# Shaping a minibinder for a peptidase C39 domain

The target is a peptidase C39 domain-containing protein from Pseudomonadota, possibly just one domain of it. The binding site consists mostly of strands and loops, mixing hydrophobic, polar and positively charged side chains.

Target sequence: MSKLINVPYIKQPKGTAKCGAACAAMIVKHYSNVRVDLDDVWNAISDISPEQGRKYCRTYKIGAYLTSQHFDCVTVRYSSLKDLLEFCNVNGVAPIINHKSFDNPTGGHFSVVKNISAGNVLINDPENKKRISVTLSDLERMAIRGGKLDEVGGNTAIIPIFDKFTLTTRKCLSCENEINTSFTNAINSAFKKNVVEAELCQSCDVFNTLK

Starting binder, 64 residues: SDDDWYSAADLAVFEDVVRREYGPDFPNAGILALLDSQGLDDLTPEELAEYRAWKEKNRARFSS

Here is the predicted structure of the unmutated complex.
């Protein structure tokens, strides 16, 4: 039986790149009942482009920010959006999904997923409050990576796991900081296949593939 | 769009999900409350009363 994880909606300011900050703020509000300042979140998750001199969102910093807010949070590359979303739903977890914007498909975007049922997905799209449902097929199409398995972006989810799973860790192959593997172990065991294929190090931005 | 309301198709999906969880008698005022990111703040007094009456009738099923 699917559940509505009714994450409160927080819009991004119009014309901004703050979709990831809005999604993180929605997660904090839902699970901690604390309203964080969107600009503080944005400062924590963005870097300045050396080429253009403007700020842009770093996906690995979204998970790092949520972890800093005491939400044991992981960032994963998945092979099946359906299986990922169903597992999150059963466990009461609302993931943040990276996908192309439905309003501007040349741009990257983030939405919070609140439910999956019968081929439909309920979302909070910080760019468009009225887009409350998309088909799973459409979300899969917008969330797929650009065709190379080693690319960052697409097929990526940020998952606030709290203490819902037995803690397991491994060391990042690049920086040796710890990576929380509890979600990966739980979901891959439940489906008896690699629904999660890699874990993003939230310290150094390197995907660590599974063996 | 200029209409500023949700599409009928999206609402049907949302209502189906909610009523599978809370029961087929879950009131329209409750649907409105769950759609609104601030919960009950945008309900009219009549809608709020309807939702609270439903909650009282169903309090054994409903976490506070």
């Amino acid at each position: 039986m699917s559940k509505l994880i009714n994450v409160p909606y927080i819009k991004q300011p119009k014309g901004t790149a703050k979709c990831g900050a809005a999604c993180a703020a929605m997660i904090v509000k839902h699970y901690s009942n604390v309203r964080v300042d969107l600009d503080d979140v944005w400062n924590a998750i963005s870097d300045i482009s050396p080429e253009q001199g403007r700020k842009y969102c770093r996906t690995y910093k979204i998970g790092a920010y949520l972890t800093s807010q005491h939400f044991d949070c992981v960032t994963v590359r998945y092979s099946s959006l359906k299986d990922l979303l169903e597992f999150c739903n059963v466990n009461g977890v609302a993931p943040i999904i990276n996908h192309k914007s439905f309003d501007n498909p040349t741009g990257g975007h983030f939405s919070v997923v609140k439910n999956i049922s019968a081929g439909n997905v309920l979302i909070n799209d910080p760019e468009n409050k009225k887009r409350i449902s998309v088909t799973l097929s459409d979300l899969e199409r917008m969330a797929i990576r650009g065709g190379k398995l080693d690319e960052v972006g697409g097929n990526t989810a940020i998952i606030p796991i709290f203490d819902k799973f037995t803690l397991t860790t491994r060391k990042c192959l690049s920086c040796e900081n710890e990576i929380n593997t509890s979600f990966t172990n739980a979901i891959n065991s439940a489906f008896k296949k690699n629904v999660v294929e890699a874990e993003l190090c939230q310290s150094c931005d390197v995907f660590n593939t599974l063996k | 769009s200029d209409d500023d309301w949700y599409s009928a198709a999206d609402l049907a999906v949302f209502e189906d999900v909610v009523r599978r969880e809370y029961g087929p008698d879950f009131p329209n005022a409750g649907i409105l409350a769950l759609l609104d990111s601030q919960g009950l703040d945008d309900l009219t007094p009549e809608e709020l009363a309807e939702y609270r009456a439903w909650k009282e009738k169903n309090r054994a099923r409903f976490s506070s």

All structures and binding outcomes here are computed predictions, not measurements. Each mutant is built on the best design so far and compared with it. Changes are always in the binder, and target residues are marked as such.

## Mutant 1: Val17Ala+Leu34Ile+Asp36His

Problem: Val17, in helix 1, rests against target Asn115 and Leu122. In helix 2, Leu34 contacts target Asn6 and Asp36 grazes target Lys129. Which is predicted to bind more tightly, mutant or starting design?

Solution: The starting design, by far. The mutant cannot be placed reliably. Alanine may leave a packing gap, but no change is isolated.

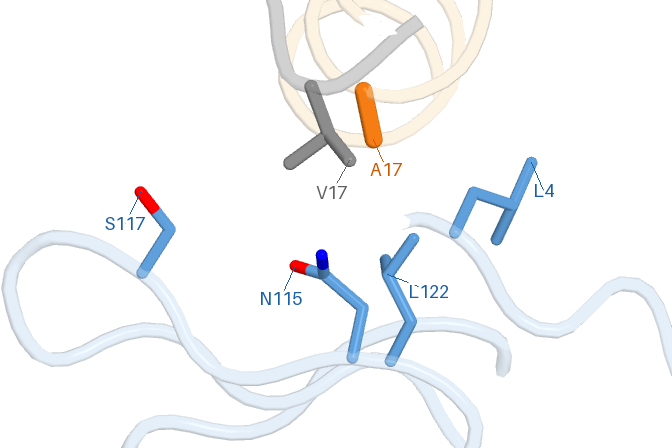
Val17Ala, old side chain gray and new orange, with target Asn115 and Leu122 in blue. Only one of the repeated predictions is pictured each time, with dashes for its possible hydrogen bonds; only those that persist from model to model count as bonds in the text.

## Mutant 2: Leu43Met

Problem: Leu43 sits in a loop without lasting target contact. Is this mutant expected to hold on more tightly?

Solution: Seemingly yes, much more, and the change is kept. Met43 lies against target Lys129, Trp5 reaches target Lys130, and Ser37 and Gln38 hydrogen-bond to target Asn6. Flexible, unbranched methionine may fit better along lysine's hydrocarbon stem.

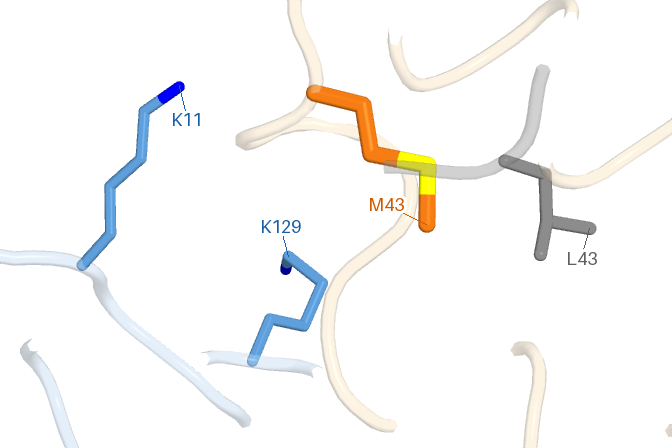
Leu43Met near target Lys11 and Lys129, with the old binder overlaid on the new pose.

## Mutant 3: Val17Ile+Met43Leu+Glu47Lys

Problem: Val17 touches target Asn115 and Leu122, Met43 touches target Lys129, and Glu47 in helix 3 forms a salt bridge with target Lys11. What is your verdict on predicted binding?

Solution: Unfavourable; it falls sharply, leaving no dependable pose. Undoing Leu43Met and pointing a positive charge at target lysines could both contribute.

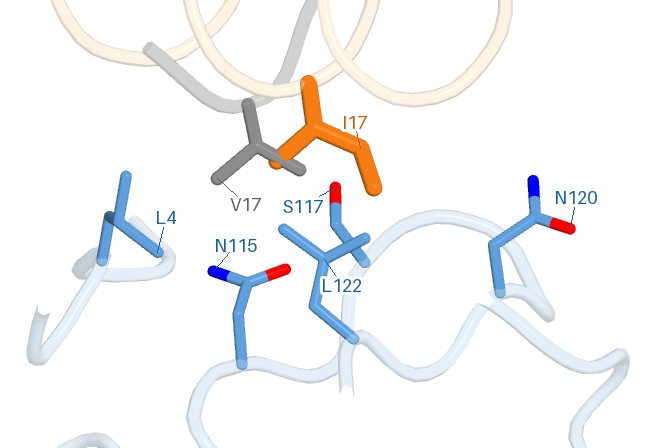
Val17Ile beside target Asn115, Ser117 and Leu122.

## Mutant 4: Tyr6Val+Val13Thr+Glu21Trp

Problem: Loop residue Tyr6 leans on target Lys130 and Ile132. In helix 1, Val13 meets target Asn120 and Ser133, while Glu21 touches target Lys3 and hydrogen-bonds to target Leu4's backbone. Does this mutant qualify as a predicted improvement?

Solution: No; modelled binding drops steeply and the pose is uncertain. Losing an aromatic ring or a hydrogen-bonding carboxylate may be responsible.

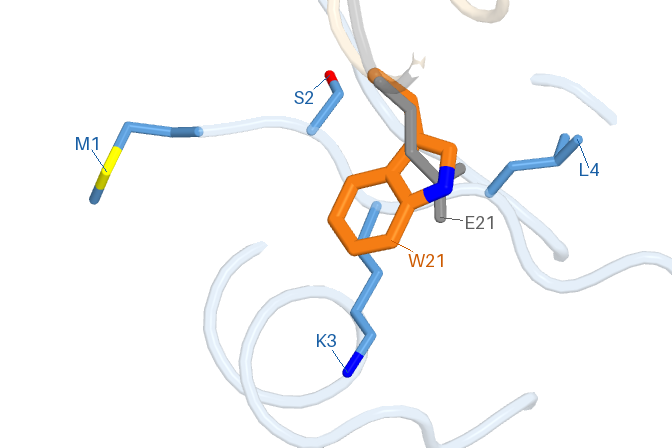
Glu21Trp beside target Ser2, Lys3 and Leu4.

## Mutant 5: Trp5Phe

Problem: Trp5, in the opening loop, lies across target Lys129 and Lys130. Which is predicted to bind more tightly, the mutant or the best design so far?

Solution: Neither; they look equivalent, and Trp5 stays. Phe5 retains only the contact with target Lys130, which apparently suffices here.

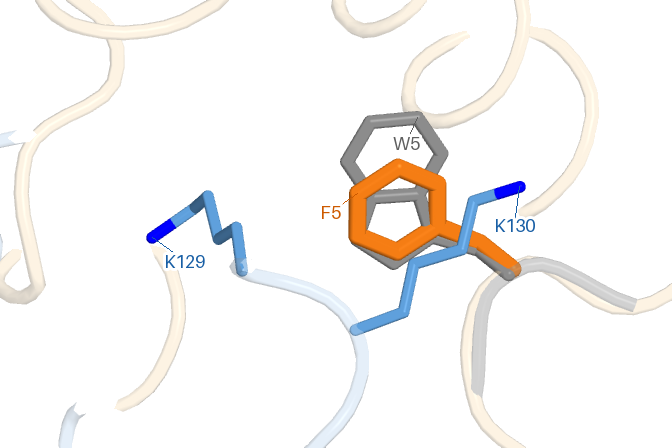
Trp5Phe beside target Lys129 and Lys130.

## Mutant 6: Ser37Glu

Problem: Ser37, in helix 2, hydrogen-bonds to target Asn6. Does the modelled grip tighten?

Solution: Seemingly yes, and Glu37 is carried forward. It preserves that bond, while Asp42 and Glu47 gain salt bridges to target Lys129, which Met43 releases. The benefit may come indirectly, through this charge pairing.

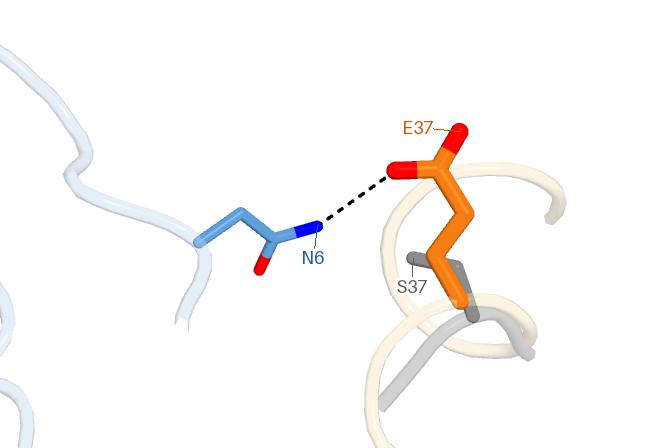
Ser37Glu beside target Asn6.

## Mutant 7: Trp5Phe

Problem: With Glu37 present, Trp5 still touches target Lys129 and Lys130. What verdict would you give phenylalanine?

Solution: Unfavourable; predicted binding goes far down. Phe5 only brushes target Lys130, Glu37 loses its bond to target Asn6, and Asp42 loses contacts with target Tyr9 and Lys11's backbone. The same change was neutral earlier, so the larger ring's value seems to depend on the surrounding interface.

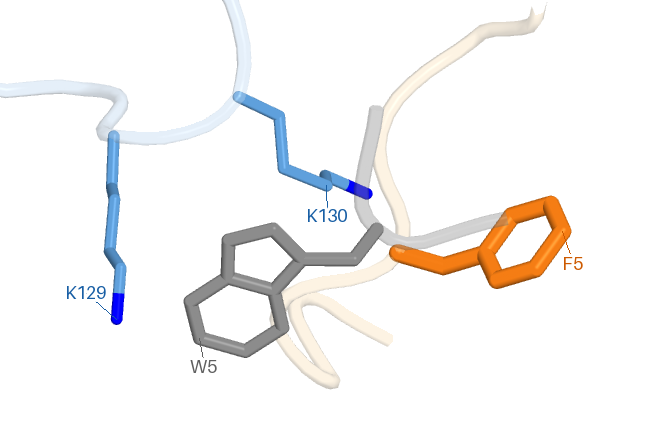
Trp5Phe with target Lys129 and Lys130.

## Mutant 8: Val17Ile+Gln38Ile+Gly39Ile

Problem: Val17 meets target Asn115 and Leu122. In helix 2, Gln38 hydrogen-bonds to target Asn6 and Lys114 and pairs backbones with target Tyr9, which Gly39 skims. If only predicted gains count, does this mutant qualify?

Solution: It does; computed binding rises and all three changes stay. Ile17 additionally reaches target Ser117. Ile38 rests on target Asn6 and keeps the backbone bond, while Ile39 contacts target Tyr9 and Lys129. Added hydrophobic packing plausibly outweighs the lost side-chain hydrogen bonds, though no single change can be credited.

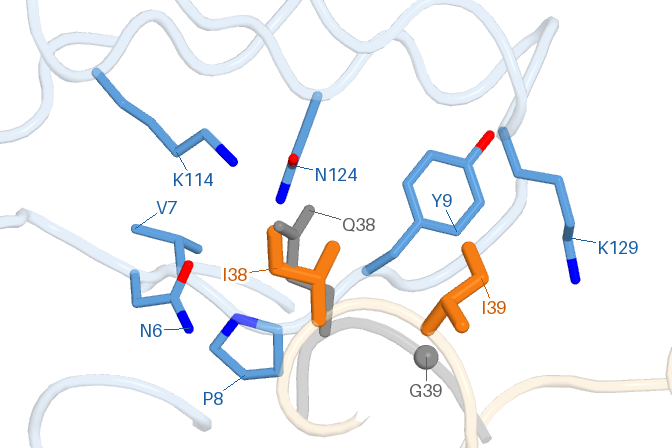
Gln38Ile+Gly39Ile among target Asn6, Tyr9, Lys114 and Lys129.

## Mutant 9: Asp42Tyr

Problem: Loop residue Asp42 nestles against target Tyr9, Ile10 and Lys11, forming salt bridges with target Lys11, Arg35 and Lys129. Which residue gives tighter predicted binding?

Solution: Aspartate does. Tyr42 touches target Tyr9, Ile10 and Arg35 but forfeits the salt bridges. Packing probably cannot replace a negative charge amid these basic residues.

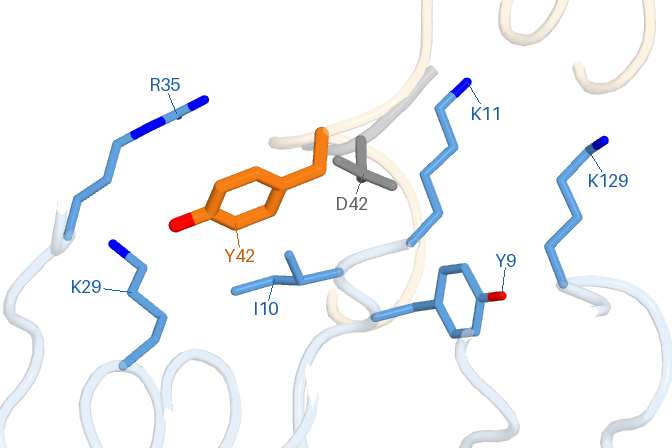
Asp42Tyr among target Tyr9, Lys11, Arg35 and Lys129.

## Mutant 10: Asp41Thr

Problem: Loop residue Asp41 hydrogen-bonds through its backbone to target Arg35. Is the mutant expected to hold on more tightly?

Solution: Seemingly not; its predicted grip is similar, and Asp41 stays. Thr41 keeps the backbone bond and touches target Pro8, perhaps offsetting Asp42's lost salt bridge to target Lys129.

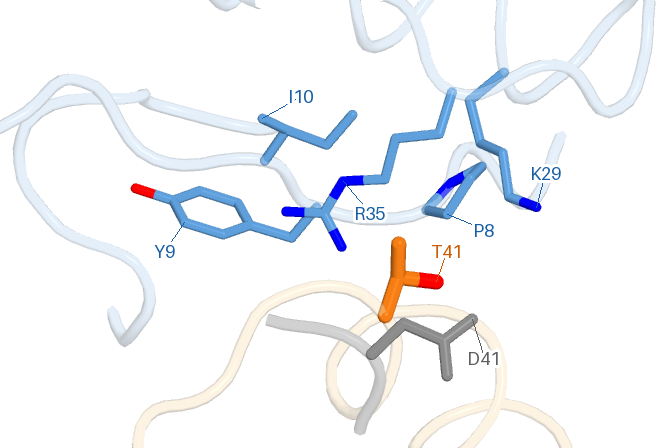
Asp41Thr near target Pro8 and Arg35.

## Mutant 11: Leu34Phe+Asp42Glu+Glu47Arg

Problem: Leu34 touches target Leu4 and bonds through its backbone to target Asn6. Asp42 pairs with target Lys11, Arg35 and Lys129, and Glu47 also pairs with that last lysine. What is your verdict?

Solution: Strongly unfavourable for predicted binding, with no trustworthy pose. Arg47 may repel the target's lysines, and the larger residues at 34 and 42 may fit poorly.

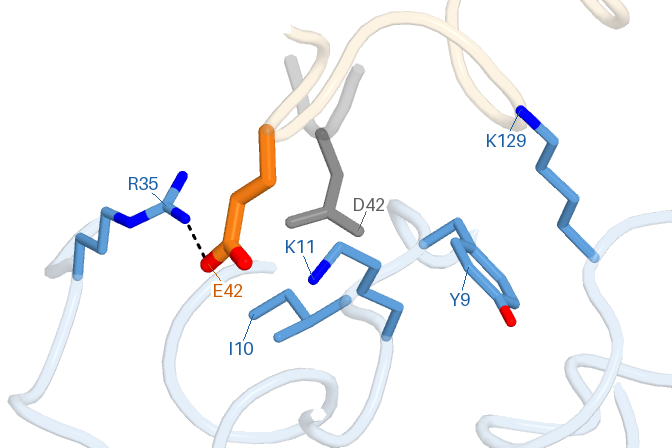
Asp42Glu among target Lys11, Arg35 and Lys129.

## Mutant 12: Met43Arg

Problem: Met43 now only grazes target Lys129. Does arginine earn a place by improving predicted binding?

Solution: No; it falls greatly. Arg43 reaches target Tyr9, but Trp5 leaves target Lys130 and Asp10 loses its hydrogen bond to target Ser133. Positive charge near the target's lysines may shift the binder.

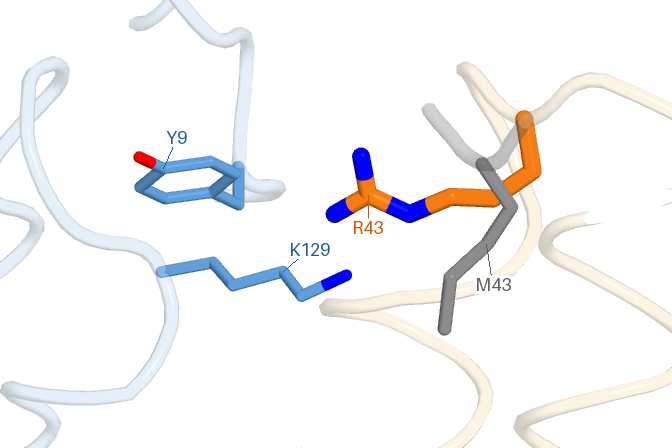
Met43Arg near target Tyr9 and Lys129.

## Mutant 13: Ser1Tyr+Trp5Gln+Tyr6Val

Problem: In the opening loop, Ser1 has no consistent partner, while Trp5 and Tyr6 together cover target Lys129, Lys130 and Ile132. Which is predicted to bind more tightly, the mutant or the best design so far?

Solution: The best design so far, by a wide margin. The mutant's placement is unresolved. Removing both aromatic rings from this patch is a plausible cause.

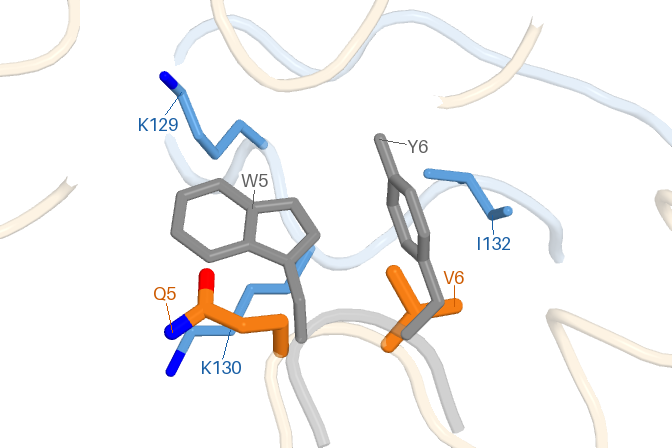
Trp5Gln+Tyr6Val beside target Lys129, Lys130 and Ile132.

## Mutant 14: Tyr22Arg+Ile38Leu+Asp42Val

Problem: Tyr22 in helix 1 touches target Leu4, Ile38 contacts target Asn6 and Tyr9, and Asp42 engages the target's basic cluster. Does the modelled grip tighten?

Solution: Seemingly not; it loosens greatly. Leu38 preserves isoleucine's contacts, but Arg22 hardly reaches target Leu4, and Val42 touches target Tyr9 and Ile10 without salt bridges. The changes at 22 and 42 look the likelier causes.

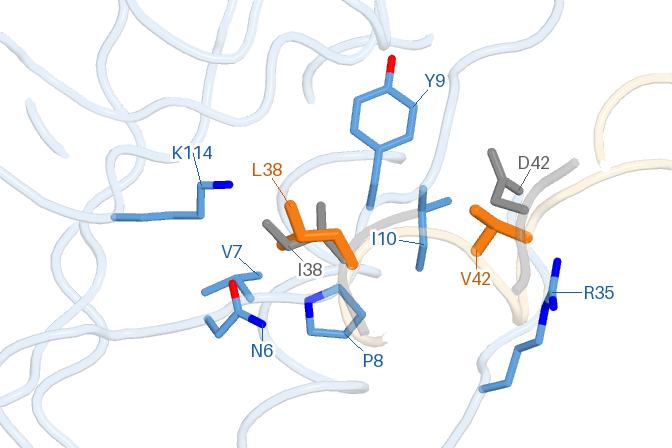
Ile38Leu+Asp42Val near target Asn6, Tyr9, Ile10 and Arg35.

## Mutant 15: Val13Ser

Problem: Val13 sits against target Asn120 and Ser133. What verdict would you give serine?

Solution: Neutral; predicted binding is flat, and Val13 stays. Ser13 keeps only the contact with target Asn120, suggesting that this polar patch does not require a hydrophobic partner.

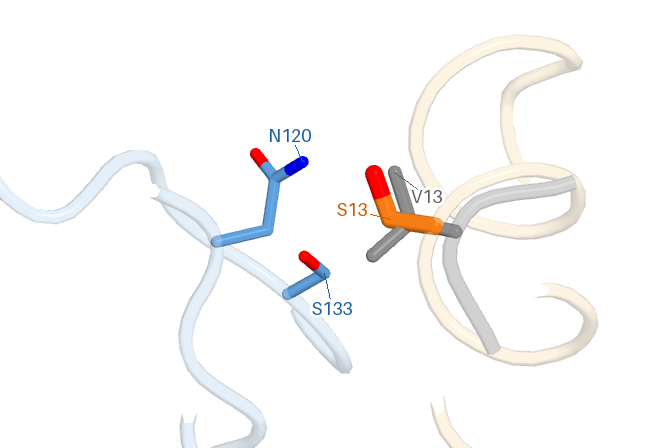
Val13Ser beside target Asn120 and Ser133.

## Mutant 16: Glu47Asn

Problem: Glu47 lies along target Lys129 and forms a salt bridge with it. Does asparagine qualify as a predicted improvement?

Solution: It doesn't; computed binding plunges and no reliable pose emerges. Shorter and uncharged, asparagine cannot form that bridge, which probably helps anchor helix 3.

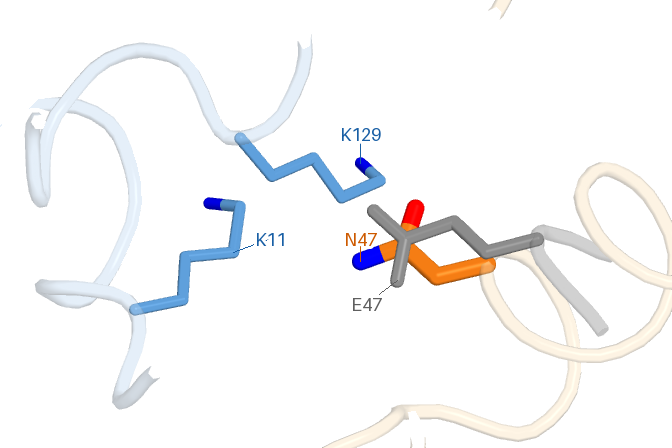
Glu47Asn near target Lys11 and Lys129.

## What this target wants

The best design overall is mutant 8, carrying Val17Ile+Ser37Glu+Gln38Ile+Gly39Ile+Leu43Met. It is predicted to bind far better than the start, with a confidently modelled interface.

Final sequence: SDDDWYSAADLAVFEDIVRREYGPDFPNAGILALLDEIILDDMTPEELAEYRAWKEKNRARFSS

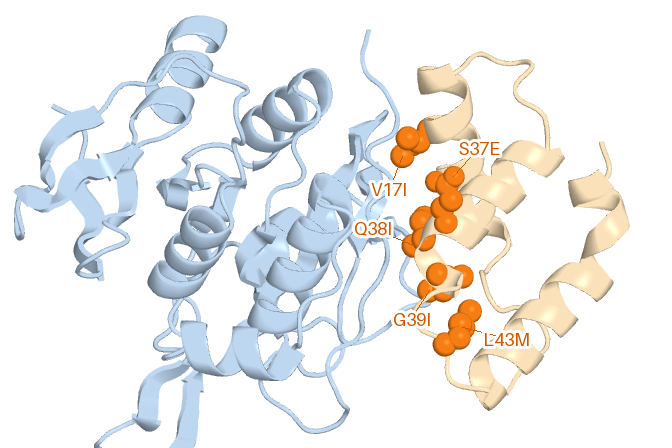
The final complex, target pale blue and binder pale orange, with changed side chains as orange spheres.

The predictions favour acidic residues facing the target's basic cluster: Asp42 against target Lys11, Arg35 and Lys129, and Glu47 against target Lys129. They also favour Met43 nearby, Glu37 at target Asn6, and aromatic Trp5 and Tyr6 over target Lys129, Lys130 and Ile132. Isoleucines at binder positions 17, 38 and 39 help as a group, while binder positions 13 and 41 tolerate serine and threonine respectively.

The predictions argue against removing the binder's negative charge at 42 or 47, placing positive charge at 43 or 47, or shrinking the aromatic pair, where a change tolerated in one design can prove costly in the next.